# A nanobody against a Luteibacter anthropi DUF971 protein

The target was a DUF971 domain-containing protein from Luteibacter anthropi, possibly a single domain of it. Its site comprised two stretches of strand, their adjoining loops and a helical tryptophan. All structures and outcomes here were predicted by computation, and none was measured.

Target sequence: MSRPRPLDITLHQASRVLEVVFDNGERFRLPYEYLRVNSPSAEVQGHGPGQKVLVSGKRHVGISAVEPTGHYGVLLRFDDGHASGIFGWDTLHDLGRAYESAWPAYLAQLEEKGLSRE

Starting nanobody: QVQLQESGGGLVQAGGSLRLSCAASRSDTRLFLVNWYRQPPGMQRELVATIFSPQVIKYADSVKGRFTISRDRARNTVYLQMNSLKPEDTGVYYCNADVWEPGEDDPDDYWGQGTQVTVSS

Here is the predicted structure of the unmutated complex.
């Protein structure tokens, strides 16, 4: 089955939102924090299934650059020094579709563990 | 089928400028990632610049500050503005684009035939 392909990526620096538009008509506005705490890097995802780290303290993180990487995605350069996460087109799409359920779940995890977005 | 055509190459003195263009043969083709590569005489082809959108761009370190890549989606054309040219910029410049066709899991690469850039000292 064909997978949606991104048509455009826009950084909204005042609101700290990455907007991605896909060729199937979908448009997602994803907070930089959401992308940071779900980065596909080993730092966040670990080195095997089930090893994802609950990252906190990223409410105000910025993205300084979006760079094309290979044929399949972009590198997001976060201003906290995190630049090891390559966001594939499929990863961006999956994160976009998951946002409405994944974001509240993340906030609930922080509250349960007594962690802060600050 | 998509064909990419480069233009704008030529002979220029060091310190001069050239603007390369890469146009797709079909107006209904949607190019996702567009690259400029160059092949210096006797050397391997190397990446010069990549563009996806106005905020999603990458340059080789050797050309940062001197070259600017841009695209016009309405004209289905990508440009490489090359300023402050040096003899080491001499080579054949190739346009390359990634296109995902319906039903494909991997993008197909399309290459142009190349345009010669020669920078004299």
């Amino acid at each position: 089955m064909s997978r949606p392909r991104p048509l455009d990526i826009t950084l909204h620096q005042a609101s700290r939102v990455l907007e991605v538009v896909f060729d199937n008509g979908e448009r997602f506005r994803l907070p930089y924090e959401y992308l940071r705490v779900n980065s596909p890097s080993a730092e966040v995802q670990g080195h095997g299934p089930g090893q994802k780290v609950l990252v906190s303290g990223k409410r105000h993180v910025g993205i300084s650059a979006v760079e094309p990487t290979g044929h399949y995605g972009v590198l997001l350069r976060f201003d906290d020094g995190h630049a090891s996460g390559i966001f594939g087109w499929d990863t961006l799409h999956d994160l976009g579709r998951a946002y409405e359920s994944a974001w509240p779940a993340y906030l609930a995890q922080l509250e349960e563990k007594g962690l802060s977005r600050e | 089928q998509v064909q990419l055509q480069e233009s704008g190459g030529g002979l220029v003195q060091a310190g001069g400028s050239l603007r390369l263009s890469c146009a797709a043969s079909r107006s209904d083709t949607r190019l996702f990632l567009v690259n400029w590569y160059r092949q210096p005489p006797g050397m391997q082809r190397e990446l010069v610049a990549t563009i996806f959108s106005p905020q999603v761009i990458k340059y080789a370190d050797s050309v940062k500050g001197r070259f600017t890549i841009s695209r016009d989606r309405a004209r289905n054309t990508v440009y490489l503005q090359m300023n402050s040219l040096k003899p080491e910029d001499t080579g054949v410049y190739y346009c390359n684009a990634d296109v995902w066709e319906p039903g494909e899991d991997d993008p197909d690469d399309y290459w142009g035939q190349g345009t010669q850039v020669t920078v004299s000292s």

Residues were numbered sequentially along each chain, not by an antibody scheme. Each mutant was built on the working design, the best one so far, and compared with it. All edits were in the binder.

## The CDR2 face and its neighbours

The first mutant combined T50P, F52L and I57A in CDR2. T50 had packed on target P68, F52 had covered target P6 through I9, and I57 had grazed target V66 through P68. The predicted outcome was a large loss of binding, and no reliable complex emerged. Proline may have distorted the binder's strand, or leucine may have covered too little of the patch under F52.

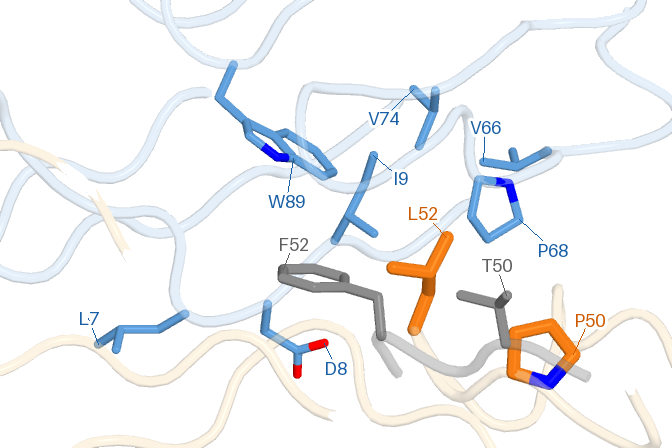
F52L and T50P near target L7, I9, P68 and W89, with old side chains in gray, new ones in orange and target residues in blue. Throughout, dashed lines are the polar contacts of just the one model drawn; the text counts only contacts that most of the models share.

Next came I57M in CDR2 with D105Q and D106M in CDR3. I57 had brushed target V66 through P68, D105 target M1 and R3, and D106 target Y72. This mutant was modelled to bind about as strongly as the working design and was not kept. M57 made a backbone-to-backbone hydrogen bond with target V66, and binder Q55 gained packing on target T10 and L11. Q105 and M106 touched little or nothing, suggesting peripheral positions.

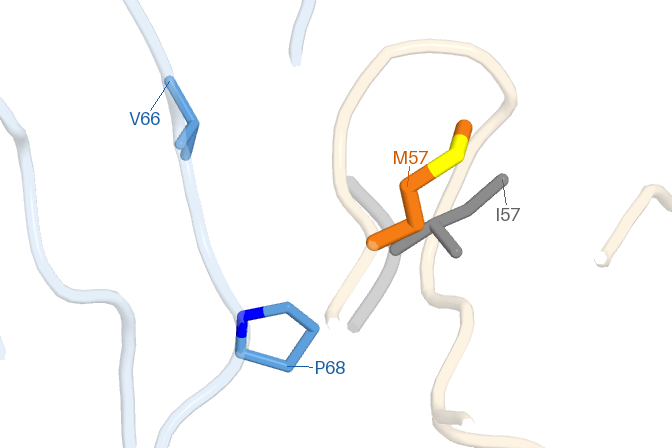
I57M beside target V66 and P68.

F52D, K58L and D105P removed the ring over target P6 through I9, a CDR2 lysine skimming target E67 and P68, and the aspartate near the target's N-terminus. With these edits, the target was expected to find a far looser partner. The binder had no dependable placement, plausibly because burying a carboxylate against a largely nonpolar patch next to target D8 was costly, though the other edits may have contributed.

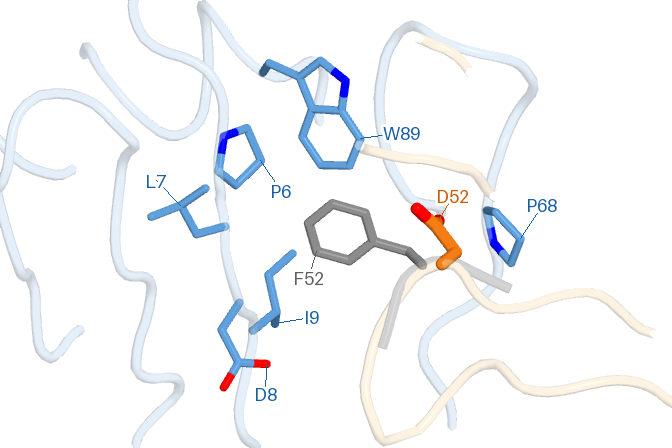
F52D among target P6, L7, D8, I9, P68 and W89.

Another mutant carried L33R, T50M and G103R. L33 in CDR1 had rested on target P68 and H71, T50 on target P68, and G103 in CDR3 had just reached target S2. The set was predicted to be very detrimental, leaving the binding mode uncertain. Two longer side chains, one charged, may have crowded target P68.

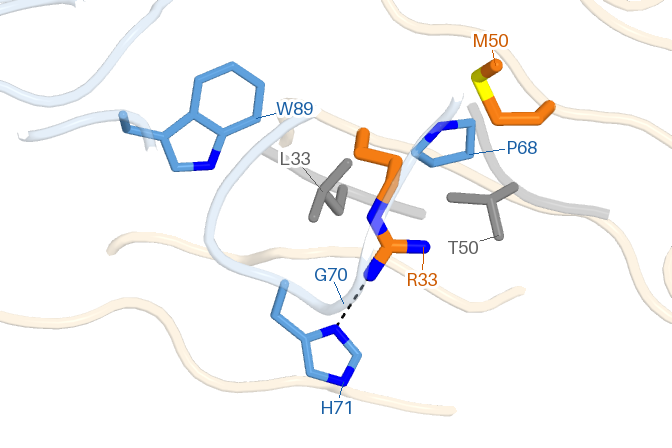
L33R and T50M near target P68, G70, H71 and W89.

## The target's strand edge and N-terminal loop

Q55K was paired with D105Q. Q55 in CDR2 had hydrogen-bonded to the backbone of target L11, while D105 had barely met the target. This binder fell far below the working design in predicted binding and had no convincing pose. Since D105Q had been tolerated earlier, suspicion fell on the lysine, whose side chain could donate hydrogen bonds but not accept them.

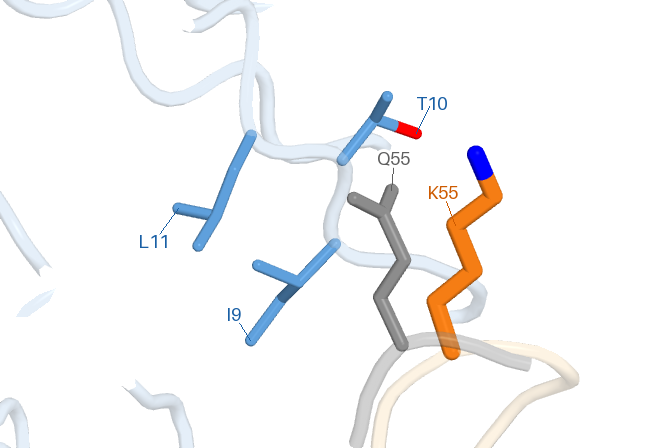
Q55K beside target I9, T10 and L11.

F32R, W100I and D105E followed. F32 in CDR1 had packed on target P6. W100 in CDR3 had packed on target R5 and W89, with its backbone hydrogen-bonded to that arginine, and D105 had been marginal. Under these edits, computed affinity held about steady, and the working design stayed.

R32 formed a salt bridge with target D23 but also lay against the like-charged target R5. I100 only grazed target L7, and E105 target S2. Binder D98 gained a salt bridge to target R5, F52 reached target W89 and Q55 packed on target L11, while S53 lost its hydrogen bond to target D8. Gains and losses apparently cancelled.

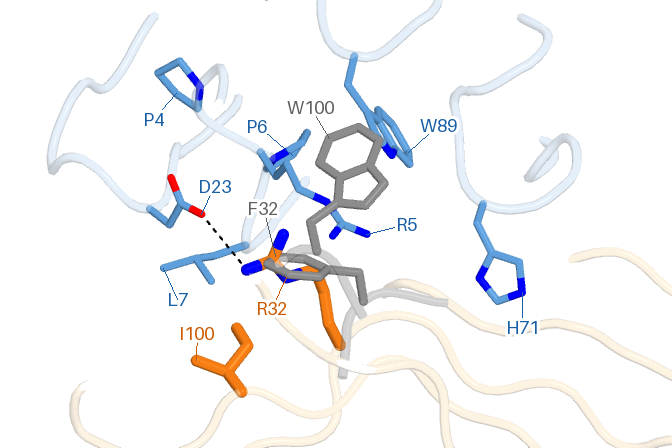
F32R and W100I near target R5, P6, L7, D23 and W89.

Q55L alone replaced the amide bonded to the backbone of target L11. The computed outcome was a large loss of binding, with no trustworthy complex. Leucine offered similar bulk without a polar group. Together with the lysine mutant, this suggested that the position needed a side-chain oxygen to accept a hydrogen bond.

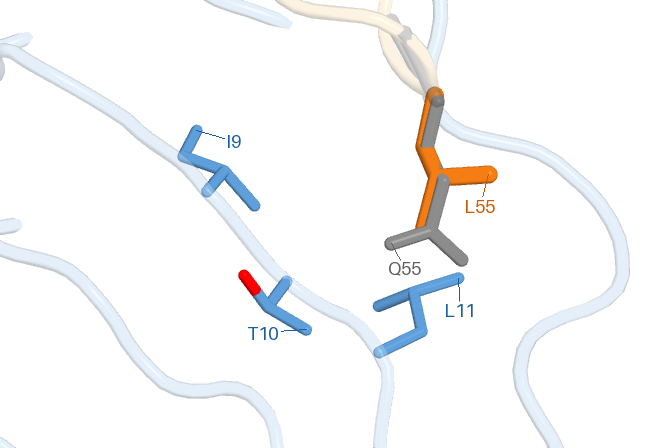
Q55L beside target I9, T10 and L11.

P102Q changed a CDR3 proline that had lightly touched target R5. The mutant was predicted to bind about as well as the working design and was not adopted. Q102 made no lasting contact, although binder Q55 gained packing on target T10. This part of CDR3 probably contributed little.

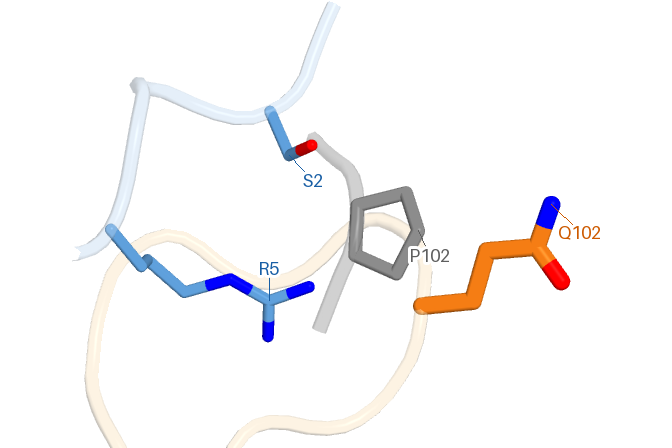
P102Q near target S2 and R5.

## The centre of the site

F52Y and S53R altered the ring on target P6 through I9 and the adjacent CDR2 serine, which had hydrogen-bonded to target D8. The pair was expected to give the target a much looser partner, and its position could not be modelled reliably. Arginine might in principle have paired with target D8, but it may have been too long for the space, or the tyrosine hydroxyl may have been buried without a partner.

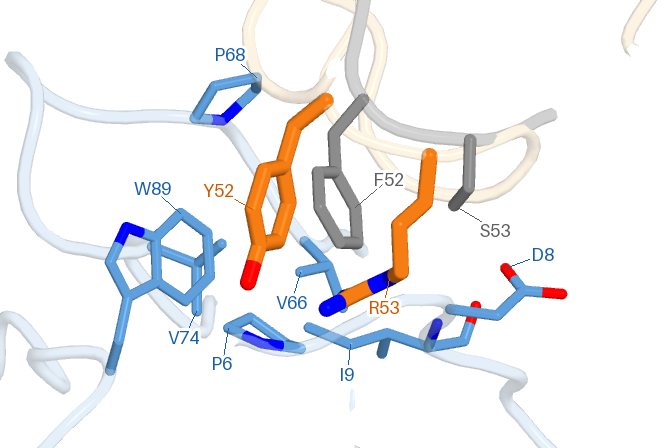
F52Y and S53R, overlaid on the earlier design's pose, near target P6, D8, I9, P68 and W89.

L33F and V56Y put rings in place of the leucine on target P68 and H71 and the CDR2 valine nestled against target I9, V66 and P68. These edits were predicted to be strongly detrimental, yielding no credible pose. The surface around target P68 was probably already closely fitted, with no room for one or both rings.

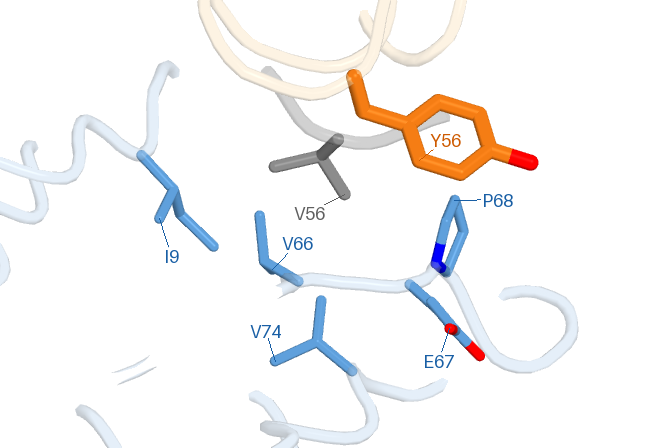
V56Y among target I9, V66, E67, P68 and V74.

F52M with S53R again changed the ring over the target's strand and the serine bonded to target D8. This binder badly underperformed the working design in the predictions, with no settled placement. The two mutants sharing S53R implicated arginine, but both had also lost the phenylalanine, so the cause stayed open.

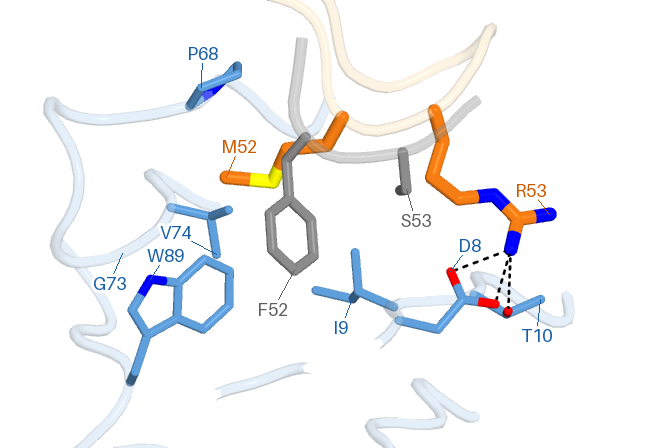
F52M and S53R near target D8, I9, T10, P68 and W89.

## The aromatic residues facing target R5 and W89

W100F shrank the CDR3 ring that had packed on target R5 and W89, at a position whose backbone had also bonded to target R5. Predicted affinity went up, and this mutant became the working design. F100 kept only the packing on target R5. Binder R30 gained a salt bridge with target D23, Q55 packed on target L11, and S53 traded its bond to target D8 for one to the backbone of target I9. The smaller ring may have let the binder settle differently, since its own contacts did not explain the gain.

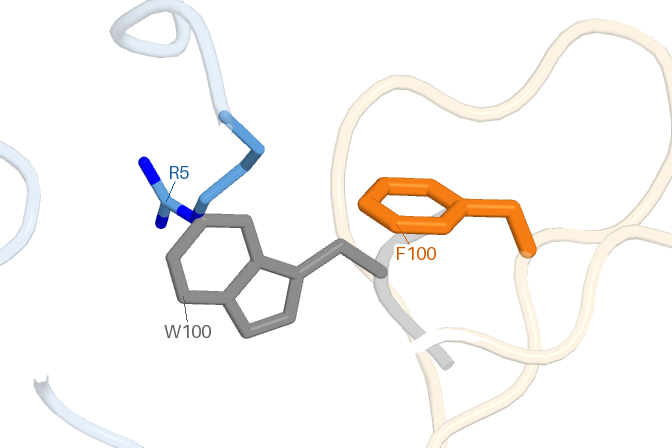
W100F beside target R5, with the old binder overlaid on the new pose.

F32V was then tried alone. In the new working design, F32 had packed on target R5, P6 and W89. The modelled outcome was a loss of binding, so the edit was set aside. V32 made no steady contact, and was presumably too short to reach the target in this setting. Binder F52 picked up target W89 and S53 regained target D8, evidently without making up the difference.

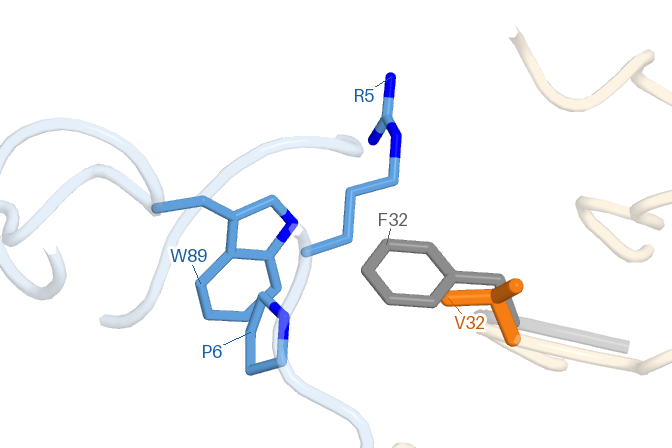
F32V near target R5, P6 and W89.

## Across the CDR loops

L33R and S53Y replaced the leucine on target P68 and H71 and the serine bonded to the backbone of target I9. The mutant was computed to bind far less strongly than the working design, and no reliable arrangement was found. As in earlier mutants enlarging these positions, crowding was a likely cause, although neither edit was isolated.

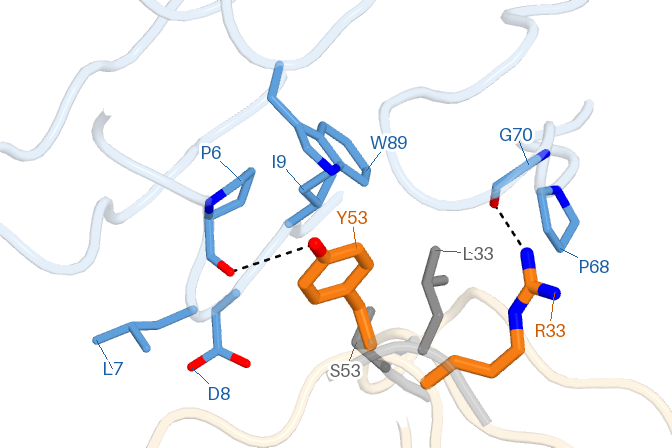
S53Y and L33R near target L7, D8, I9, P68 and W89.

T29V, T50A and Q55D came together. T29 in CDR1 had made no steady contact, T50 had packed on target P68, and Q55 had lain on target T10 and L11, bonding to the latter's backbone. The target was expected to find this a tighter partner, and all three edits entered the working design.

D55 preserved the glutamine's contacts, consistent with a need for the oxygen acceptor that lysine and leucine had lacked. A50 only brushed target P68, V29 stayed clear, and binder L33 lost its packing on target H71. Shorter side chains may have allowed a closer fit, but the contacts did not reveal which edit helped.

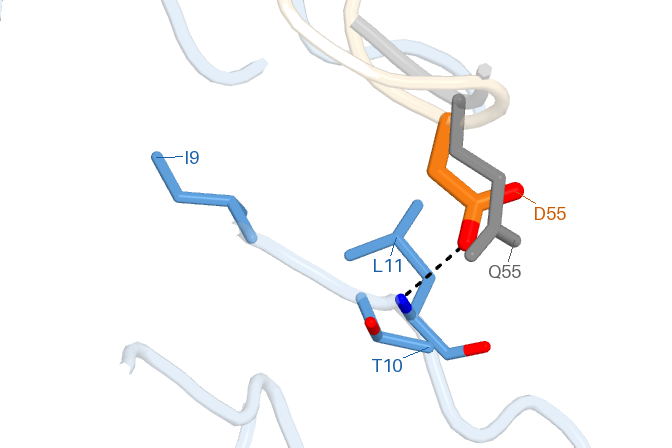
Q55D beside target I9, T10 and L11.

R30L, S53W and V56N changed three contacting residues. R30 in CDR1 had packed on target L7 and paired with target D23, S53 had bonded to the backbone of target I9, and V56 had packed on target I9, V66 and P68. The combination was predicted to be highly detrimental and produced no dependable complex. The lost salt bridge, the bulky indole or a polar amide in a hydrophobic hollow could each have been responsible.

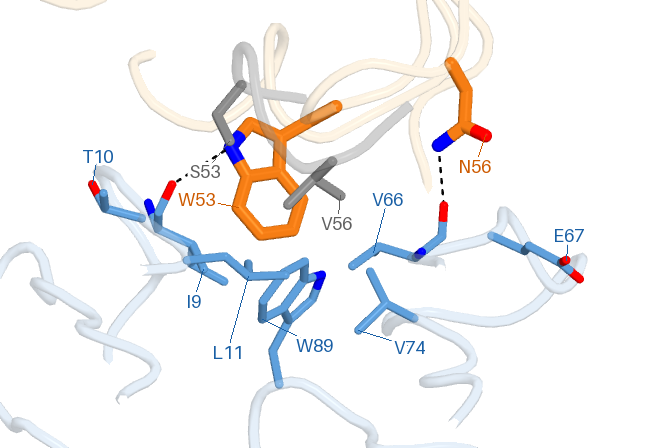
S53W and V56N near target I9, T10, L11, V66 and V74.

F32V returned alongside P107A. F32 had still packed on target R5, P6 and W89, while P107 in CDR3 had no steady contact in the working design. This binder was predicted to outbind the working design, and both edits were kept.

V32 now packed on target L7, and the backbone of A107 hydrogen-bonded to target R5. Binder R30 exchanged its salt bridge and packing for a bond to the backbone of target L7. Binder L33 regained target H71, F52 reached target W89, and D55 lost its packing on target T10. Removing proline may have freed CDR3 to settle in a way that suited valine. However, P107A was never tried alone, and three other edits had been adopted since F32V was tested singly.

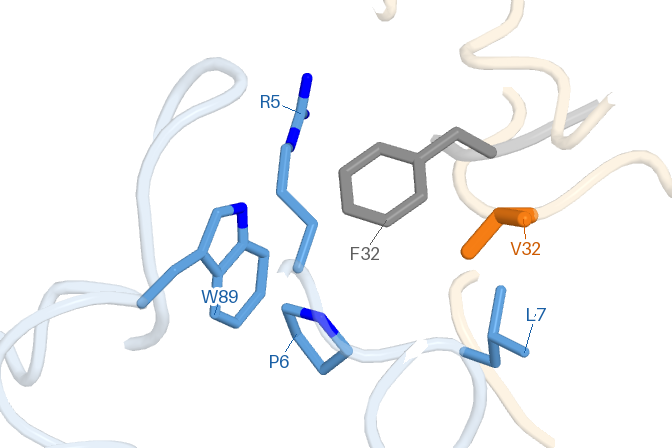
F32V near target R5, P6, L7 and W89.

## What the target wanted from a binder

The best design carried T29V, F32V, T50A, Q55D, W100F and P107A. It was predicted to bind far better than the starting nanobody, through a confidently modelled interface.

Final sequence: QVQLQESGGGLVQAGGSLRLSCAASRSDVRLVLVNWYRQPPGMQRELVAAIFSPDVIKYADSVKGRFTISRDRARNTVYLQMNSLKPEDTGVYYCNADVFEPGEDDADDYWGQGTQVTVSS

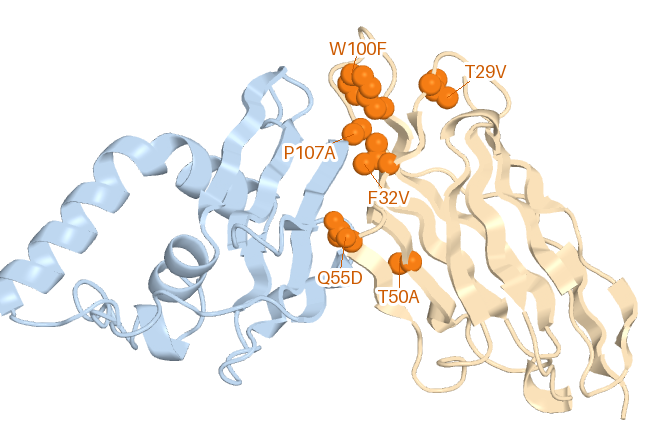
The final complex, with the target in pale blue, the binder in pale orange and side chains that differ from the start as orange spheres.

The predictions favored a close-fitting CDR2. Binder F52 covered target P6 through I9 and W89, while compact, nonpolar V56 and A50, joined by L33 from CDR1, surrounded target P68. Small, polar S53 and an oxygen acceptor at binder position 55, aspartate or glutamine, bonded to the target's strand backbone. Binder I57 added a backbone bond to target V66, and N96, D98 and D109 gathered around target H71.

Near the target's N-terminal loop, the predictions favored phenylalanine over tryptophan at binder position 100, where it ended up on target L7 and D23. Valine at binder position 32 depended on context and appeared in an improved design only alongside A107.

The clearest thing to avoid was losing the acceptor at binder position 55. Every mutant that replaced F52 or enlarged binder position 33, 50, 53 or 56 also fared far worse in the predictions, though always with accompanying edits. Binder positions 102, 105 and 106 tolerated some changes but offered no evident gain.